The target is the citrate lyase acyl carrier protein of Pectobacterium carotovorum subsp. carotovorum.

Target sequence: MKIVKESLAGTFESSDLLVKVAPADGKLTVVINSEVMKQFGHQIKQVVNETLAALGVQEGTIIVDDKGALDCVIRARVQSAVLRATDGQQIEWETL

Starting antibody Fv, numbered sequentially along each chain: VH: QVQLVQSGAEVKKPGASVKVSCKASGYTFTSHYMNWVRQAPGQGLEWMGDILPQVDFTQYDKKFQGRVTMTRDTSISTAYMELSRLRSDDTAVYYCARDSGPFHGPYGMAVWGQGTTVTVSS VL: DIQMTQSPSFLSASVGDRVTITCRASQGISYLLAWYQQKPEKAPKRLIYAADILESGVPSRFSGSGSGTEFTLTISSLQPEDFATYYCQQSWSLVRTFGQGTKLEIK

A model of the two together, with the target as the first chain:
């Protein structure tokens, strides 16, 4: 998938995260900040990167600000932010 | 007490560079985005960019792409903004301003430095 | 970039007046708007964030409203210390932008 516009998903509530995405030609930048960065930073990075890879994201800026979300919540918010940032003509909600 | 203390006023000639410092205290410096905002005399506020000190991640407004560099030294909790190839219309007060929470937050800039006046004149 | 347009650019009012300043975004920004007050030769001070949440220590005569593309700052009874320039600022985009400002002067 290609990020073609900015989007935002999630909240600043405990056990949630905020994900912002924006277009960036020719590079993929993933920025992760977390309240639990010392203990779980590598796991959070892994889940985010795996989710982006599964979506076929090769370019863009992805900012993840985590307040201790479970891996499944991290995956869901990253998916939502990316899907909202794609061209609607190329995405059918039923196939997601 | 959260506090941002900026370096002193500077006078520069066109074509030079300026590097403004912003020393932070009273919070975990590495976990909050630091913004740089300028204001020309009699004009409004203009966002230049931000940095997340934890990972040296920067973003710049396209107006300043290629002329601005934002850096930090985490050992002394200090952020820097360098603007190169100065022009007379770069004369402004330059502010550092921290996001209100530890995130690239939706809530704007809660804490501001005192400002640094940069004058560019021949 | 998301353009933020304030109205009016200049406003003259008397102590005790009710004042309303508007801010319009060039696209939807949800509730992700802050209001700042700036007095001459001072750094801006955040008054309101998330469109309608009053900063601690800011007088209750200040209030914010709006979402999407249209936002207002209201001062219910103007005081002498409220004469300043007011800015809105969006935080929806990675690239933050300010309105052009509204200068509030004593009539």
């Amino acid at each position: 998938m290609k990020i073609v516009k900015e989007s935002l998903a999630g909240t600043f509530e405990s056990s949630d995260l905020l994900v912002k995405v924006a277009p960036a030609d020719g590079k993929l930048t993933v920025v992760i900040n977390s309240e639990v960065m010392k203990q779980f930073g590598h796991q959070i990075k892994q889940v985010v990167n795996e989710t982006l890879a599964a979506l076929g994201v090769q370019e863009g800026t992805i900012i993840v600000d985590d307040k201790g979300a479970l891996d499944c919540v991290i995956r869901a918010r990253v998916q939502s932010a990316v899907l909202r940032a794609t061209d609607g003509q190329q995405i059918e909600w039923e196939t997601l | 007490q959260v506090q941002l203390v900026q370096s002193g006023a500077e006078v520069k000639k066109p074509g030079a560079s300026v590097k403004v410092s912003c020393k932070a205290s009273g919070y975990t410096f590495t976990s909050h985005y630091m913004n740089w905002v300028r204001q020309a005399p009699g004009q409004g506020l203009e966002w230049m960019g931000d940095i997340l000190p934890q990972v040296d991640f920067t973003q710049y407004d396209k107006k300043f792409q290629g002329r601005v560099t934002m850096t930090r030294d985490t050992s002394i909790s200090t952020a820097y903004m360098e603007l190169s190839r100065l022009r007379s219309d770069d004369t402004a007060v330059y502010y550092c301003a921290r996001d209100s929470g530890p995130f690239h937050g939706p809530y704007g800039m809660a804490v501001w430095g005192q400002g640094t006046t940069v004058t560019v004149s021949s | 970039d998301i353009q933020m347009t304030q109205s009016p650019s200049f406003l003259s009012a008397s102590v005790g007046d009710r004042v309303t300043i508007t801010c319009r975004a060039s696209q939807g920004i949800s509730y992700l708007l802050a209001w700042y007050q700036q007095k001459p030769e001072k750094a801006p001070k955040r008054l309101i964030y998330a469109a309608d949440i009053l900063e601690s220590g800011v007088p209750s005569r200040f209030s914010g409203s709006g979402s999407g593309t249209e936002f207002t700052l209201t001062i219910s009874s103007l005081q002498p210390e409220d004469f300043a320039t007011y800015y809105c600022q969006q935080s929806w985009s990675l690239v933050r932008t300010f309105g052009q400002g509204t200068k509030l002067e004593i009539k």

Every structure here, and every gain, loss or tie, is computed rather than measured.

Problem: Heavy-chain L52 grazes target V31 and N33, while heavy-chain Q54 grazes target I32, N33 and M37. What do L52H and Q54R do together?

Solution: The predicted effect is positive, and both swaps carry forward. Each new residue hydrogen-bonds to target N33, and the arginine also bonds to the backbone of target I32. Giving these polar groups partners probably helps, though neither swap can take sole credit.

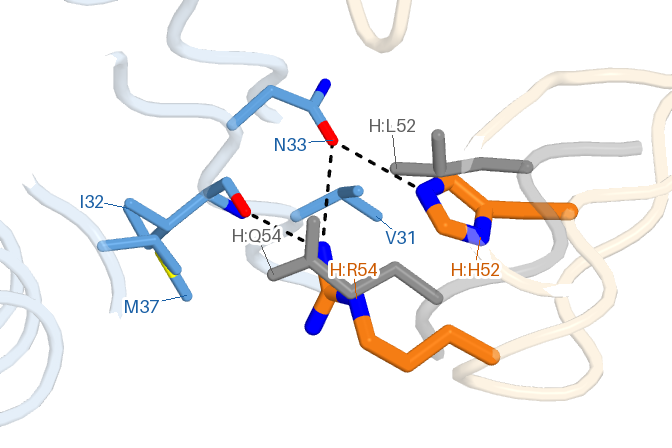
Heavy-chain L52H and Q54R, with old side chains gray, new ones orange, and target V31, I32, N33 and M37 blue. Throughout, dashed lines are the polar contacts of just the one model drawn; the description keeps to bonds found in a majority of the models.

Problem: Light-chain S30 has no lasting contact with the target. How does S30E fare?

Solution: It is predicted to be neutral and is not kept. The glutamate only brushes target L8 and G10, apparently adding little. Heavy-chain H52 and R54 lose their bonds to target N33 without an evident net cost.

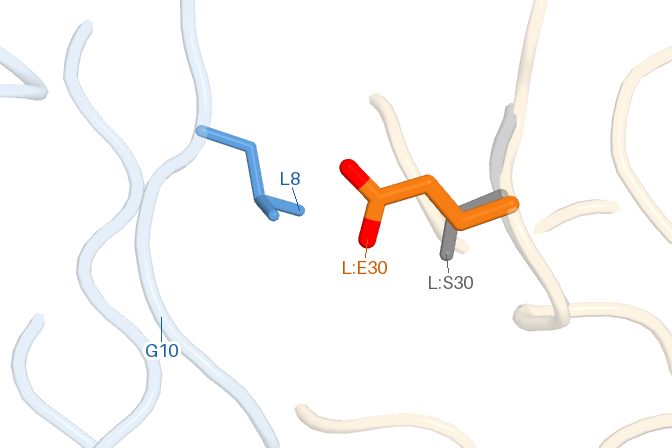
Light-chain S30E beside target L8 and G10.

Problem: Heavy-chain F103 rests against target F12, N33, S34, E35 and D65, and heavy-chain P106 against target F12. What about F103Y with P106S?

Solution: Predicted affinity is about the same, so neither stays. The tyrosine hydrogen-bonds to target E35 and the D66 backbone, and the serine still meets target F12. Bonds to target D65 and F12 disappear elsewhere, perhaps cancelling the gain.

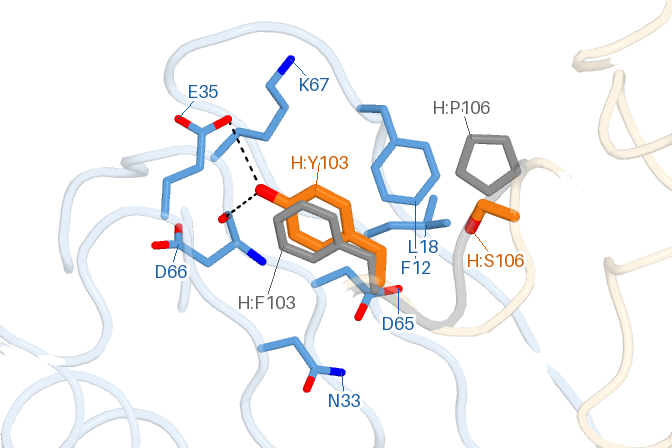
Heavy-chain F103Y and P106S near target F12, E35 and D66.

Problem: Light-chain L32 sits against target L18, and light-chain W92 covers target E6, S7 and L8. What follows from L32M plus W92H?

Solution: The calculation strongly disfavors this candidate, and it is dropped. No reliable binding arrangement emerges. Histidine may be too small to replace tryptophan's broad surface, but the methionine could also contribute.

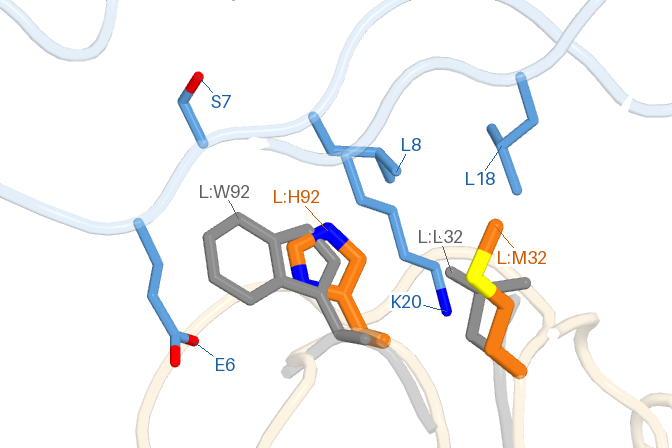
Light-chain L32M and W92H with target E6, S7, L8 and L18.

Problem: Heavy-chain P102, in CDR-H3, lightly contacts target N33. What does P102Q do?

Solution: Predicted affinity is lower, so proline stays. The glutamine skims target N33, S34 and E35, while heavy-chain H52 and R54 lose their bonds to target N33, and the arginine also lets go of target I32. In this background, removing a rigid proline may shift the neighboring loops.

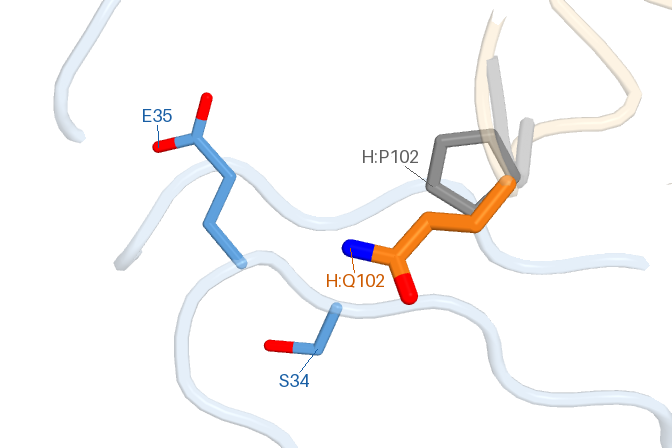
Heavy-chain P102Q beside target S34 and E35.

Problem: Heavy-chain F103 lies against target F12, D65 and N33 through E35, while light-chain V95 makes no consistent contact. How do F103Y and V95T combine?

Solution: The predicted effect is negative, and both are set aside. The tyrosine gives up target S34 and E35, and the threonine just reaches target E6. Adding hydroxyl groups without new hydrogen bonds to the target may be the cost.

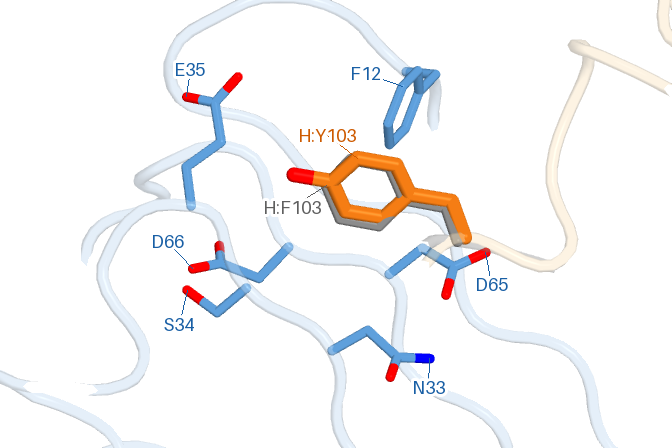
Heavy-chain F103Y among target F12, N33, S34, E35 and D65.

Problem: Heavy-chain Y33 grazes target V31, N33 and I63, heavy-chain R54 bonds to target I32 and N33, and light-chain W92 covers target E6 through L8. What happens with Y33T, R54I and W92R?

Solution: The trio is predicted to be strongly deleterious and is discarded. The antibody's placement becomes too uncertain to read contacts. Removing two aromatic rings and a hydrogen-bond donor plausibly takes away too much support.

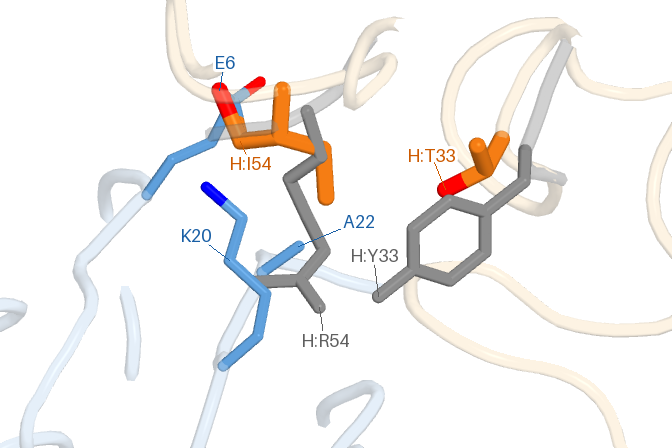
Heavy-chain R54I and Y33T with target E6, K20 and A22, the previous binder overlaid on the candidate's pose.

Problem: Heavy-chain Y33 only skims target V31, N33 and I63, whereas heavy-chain F103 presses on the patch around target F12 and D65. What do Y33W and F103Y bring?

Solution: The predicted effect is neutral, leaving the best design so far unchanged. The tryptophan settles against target V31 and I63 and bonds to target N33. Heavy-chain R54 loses its own bond to that asparagine, so this may simply be a trade.

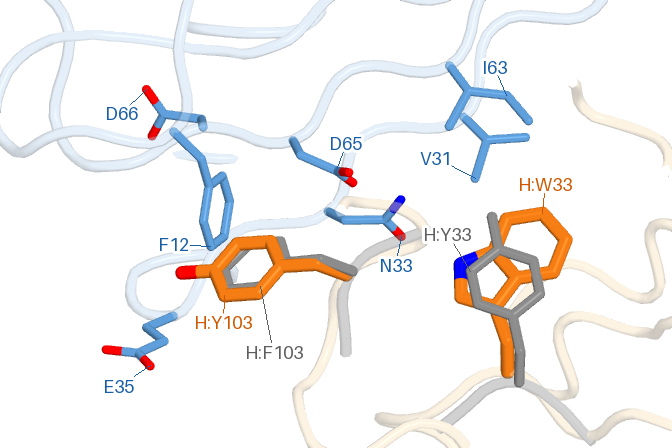
Heavy-chain Y33W and F103Y with target F12, V31, N33 and I63.

Problem: Heavy-chain F103 and P106 both lean on target F12, and light-chain I53 has no regular target partner. What comes of F103Y, P106G and I53T?

Solution: The calculation neither favors nor disfavors them, and none is kept. The tyrosine bonds to the target D66 backbone, and the threonine stays unengaged. Both heavy-chain positions loosen their hold on target F12, but light-chain Y31 and L32 close against it, possibly compensating.

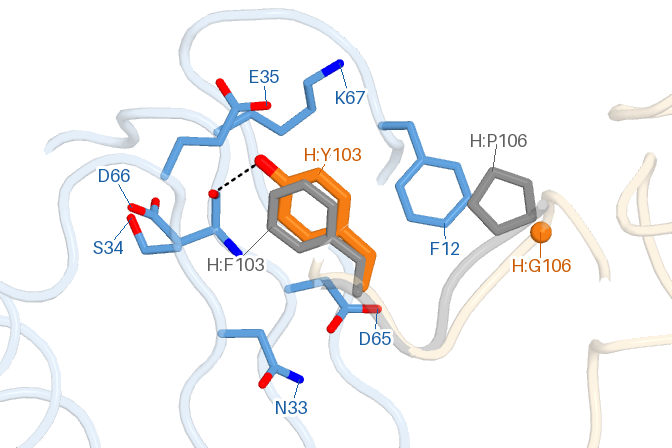
Heavy-chain F103Y and P106G near target F12, D65, D66 and K67.

Problem: Heavy-chain P102 brushes target N33, heavy-chain P106 meets target F12, and light-chain S30 lacks a stable contact. How do P102Q, P106L and S30E fare together?

Solution: Predicted affinity is higher, making this the best design so far. The leucine lies against target F12, while the glutamine and glutamate make only glancing contacts. A larger hydrophobic side chain should suit that aromatic ring, and the other swaps did not help singly. Still, P106L is untested alone, so the credit belongs to the combination.

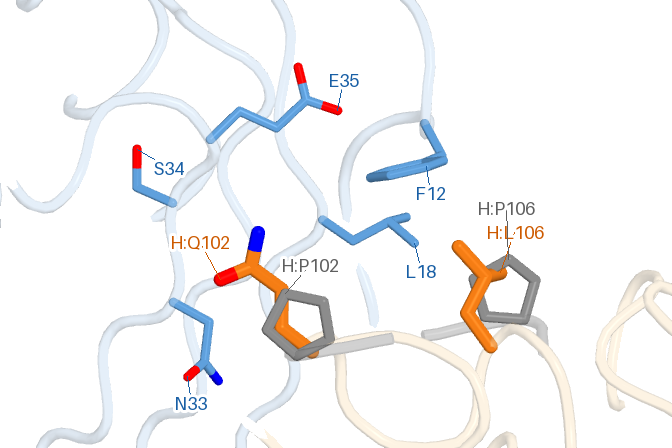
Heavy-chain P106L and P102Q with target F12, L18, N33, S34 and E35.

Problem: Heavy-chain Q102 now skims target N33 through E35, and light-chain W92 still covers target E6 through L8. What about Q102R with W92T?

Solution: Predicted affinity is far lower, and the pair is rejected. There is no dependable model of the complex. This repeats the pattern of earlier candidates lacking the tryptophan, suggesting that its ring matters, though other swaps accompany each loss.

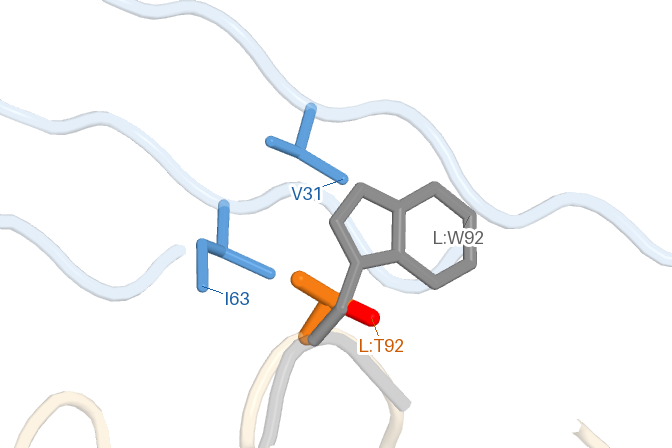
Light-chain W92T with target V31 and I63, the previous binder overlaid on the candidate's pose.

Problem: Heavy-chain Q102 grazes target N33 through E35, and heavy-chain F103 now contacts target F12, N33, D65 and D66. What does the reversal Q102P do alongside F103Y?

Solution: The predicted effect is probably negative, so neither is adopted. The proline brushes only target N33, and the tyrosine bonds to the target D66 backbone. Heavy-chain H52 slips off target V31, which may outweigh the new bond.

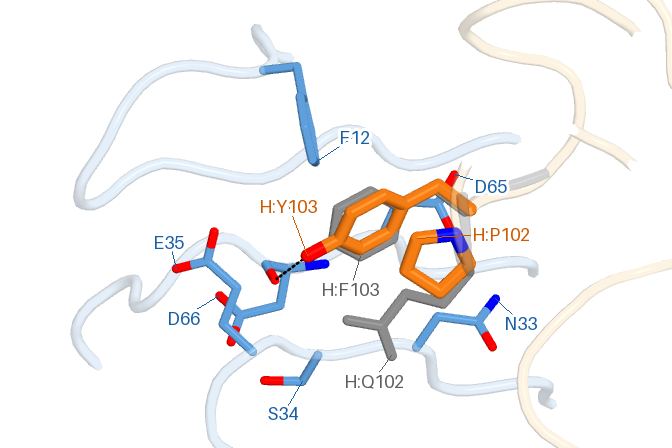
Heavy-chain Q102P and F103Y near target F12, N33, D65 and D66.

Problem: Heavy-chain H52 rests on target V31 and bonds to target N33, which heavy-chain Y33 grazes and heavy-chain F103 lies against. How do Y33W, H52L and F103Y turn out?

Solution: They are predicted to be deleterious and are left behind. The tryptophan meets target I63 and the tyrosine keeps most of the old contacts, but the leucine hardly reaches target V31 or N33. Its side chain cannot hydrogen-bond, a plausible part of the decline.

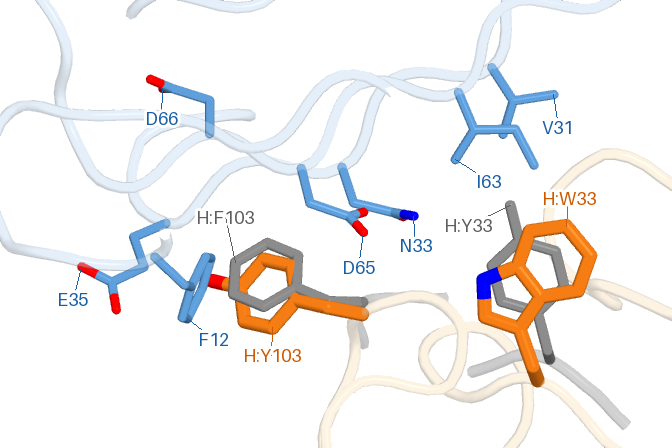
Heavy-chain Y33W and F103Y among target F12, V31, N33 and I63.

Problem: Light-chain E55, in CDR-L2, has no persistent target contact. What is the effect of E55Q?

Solution: The swap is predicted to be beneficial and joins the best design so far. The glutamine has no lasting contact either, so contacts do not explain the gain. Removing a negative charge might ease longer-range repulsion from the target's acidic residues.

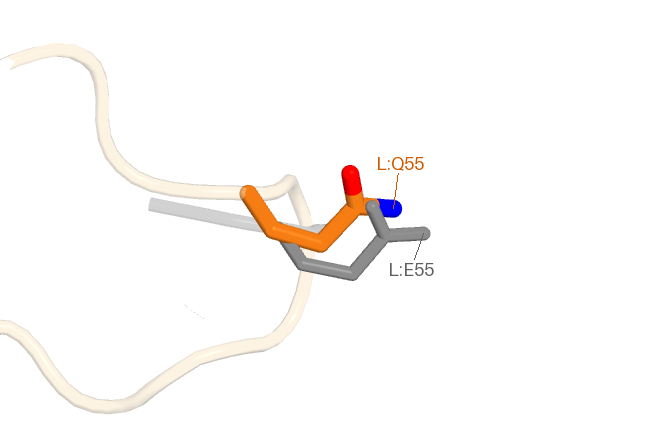
Light-chain E55Q, with no target residue near enough to draw.

Problem: Heavy-chain H52 engages target V31 and N33, heavy-chain F57 spans target T29, V31 and T61, and the light-chain S91 backbone bonds to target K20. What happens with H52L, F57S and S91R?

Solution: This candidate is strongly disfavored by the calculation and is not kept. The leucine loses the bond to target N33, the serine retains only target V31, and the arginine finds no stable partner. The heavy-chain H104 backbone also releases target K20. Weakening several attachments at once likely explains the large drop.

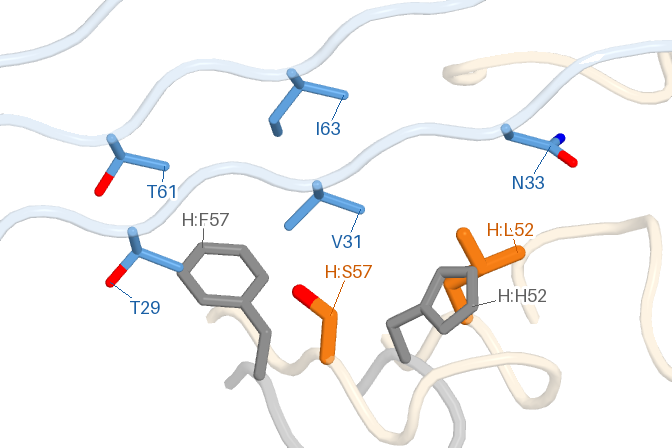
Heavy-chain F57S and H52L with target T29, V31, N33 and T61.

Problem: Heavy-chain F103 now sits on target D65 through K67, and heavy-chain H104 bonds to target K20 and D65. Light-chain L94 contacts target K20, T61 and I63, and its backbone bonds to target E6. What do F103Y, H104R and L94H do?

Solution: The predicted effect is strongly negative, and none carries forward. The modelled complex is too uncertain to show new contacts. Arginine could repel target K20, and histidine may fit poorly where leucine sat, but these effects cannot be separated.

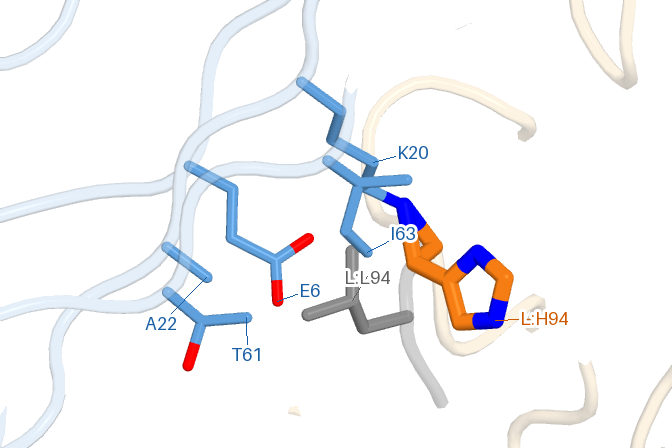
Light-chain L94H with target E6, K20, A22, T61 and I63.

The best design overall carries heavy-chain L52H, Q54R, P102Q and P106L, plus light-chain S30E and E55Q. Its predicted affinity is far higher than the starting antibody's, and its interface is modelled with confidence.

Final sequence: VH: QVQLVQSGAEVKKPGASVKVSCKASGYTFTSHYMNWVRQAPGQGLEWMGDIHPRVDFTQYDKKFQGRVTMTRDTSISTAYMELSRLRSDDTAVYYCARDSGQFHGLYGMAVWGQGTTVTVSS VL: DIQMTQSPSFLSASVGDRVTITCRASQGIEYLLAWYQQKPEKAPKRLIYAADILQSGVPSRFSGSGSGTEFTLTISSLQPEDFATYYCQQSWSLVRTFGQGTKLEIK

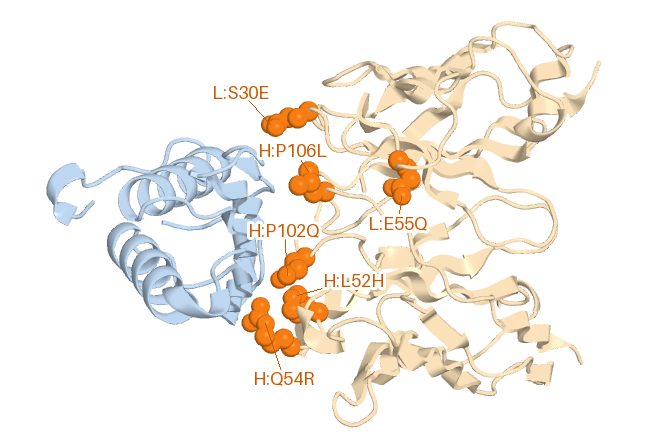
The whole final complex, with the target pale blue, the binder pale orange, and side chains that differ from the start as orange spheres.

On the heavy chain, the predictions favor hydrogen-bonding side chains at 52 and 54, histidine and arginine here, facing target N33 and the I32 backbone. They also favor hydrophobic cover, with heavy-chain F57 over target T29, V31 and T61, heavy-chain V55 on target V31, and heavy-chain L106 against target F12 and L18. Heavy-chain H104 supplies bonds to target K20 and D65. Phenylalanine suffices at heavy-chain 103, since no candidate with tyrosine there comes out ahead.

On the light chain, the favored design keeps the large ring of W92 across target E6 through L8, and hydrophobic L94 against target K20, T61 and I63. Light-chain S91 and S93 bond to target K20 and E6, respectively, and neutral glutamine is preferred to glutamate at light-chain 55. The predictions argue against replacing light-chain W92, shrinking heavy-chain F57, returning heavy-chain 52 to leucine, or placing arginine beside target K20, although each warning comes from swaps made in combination.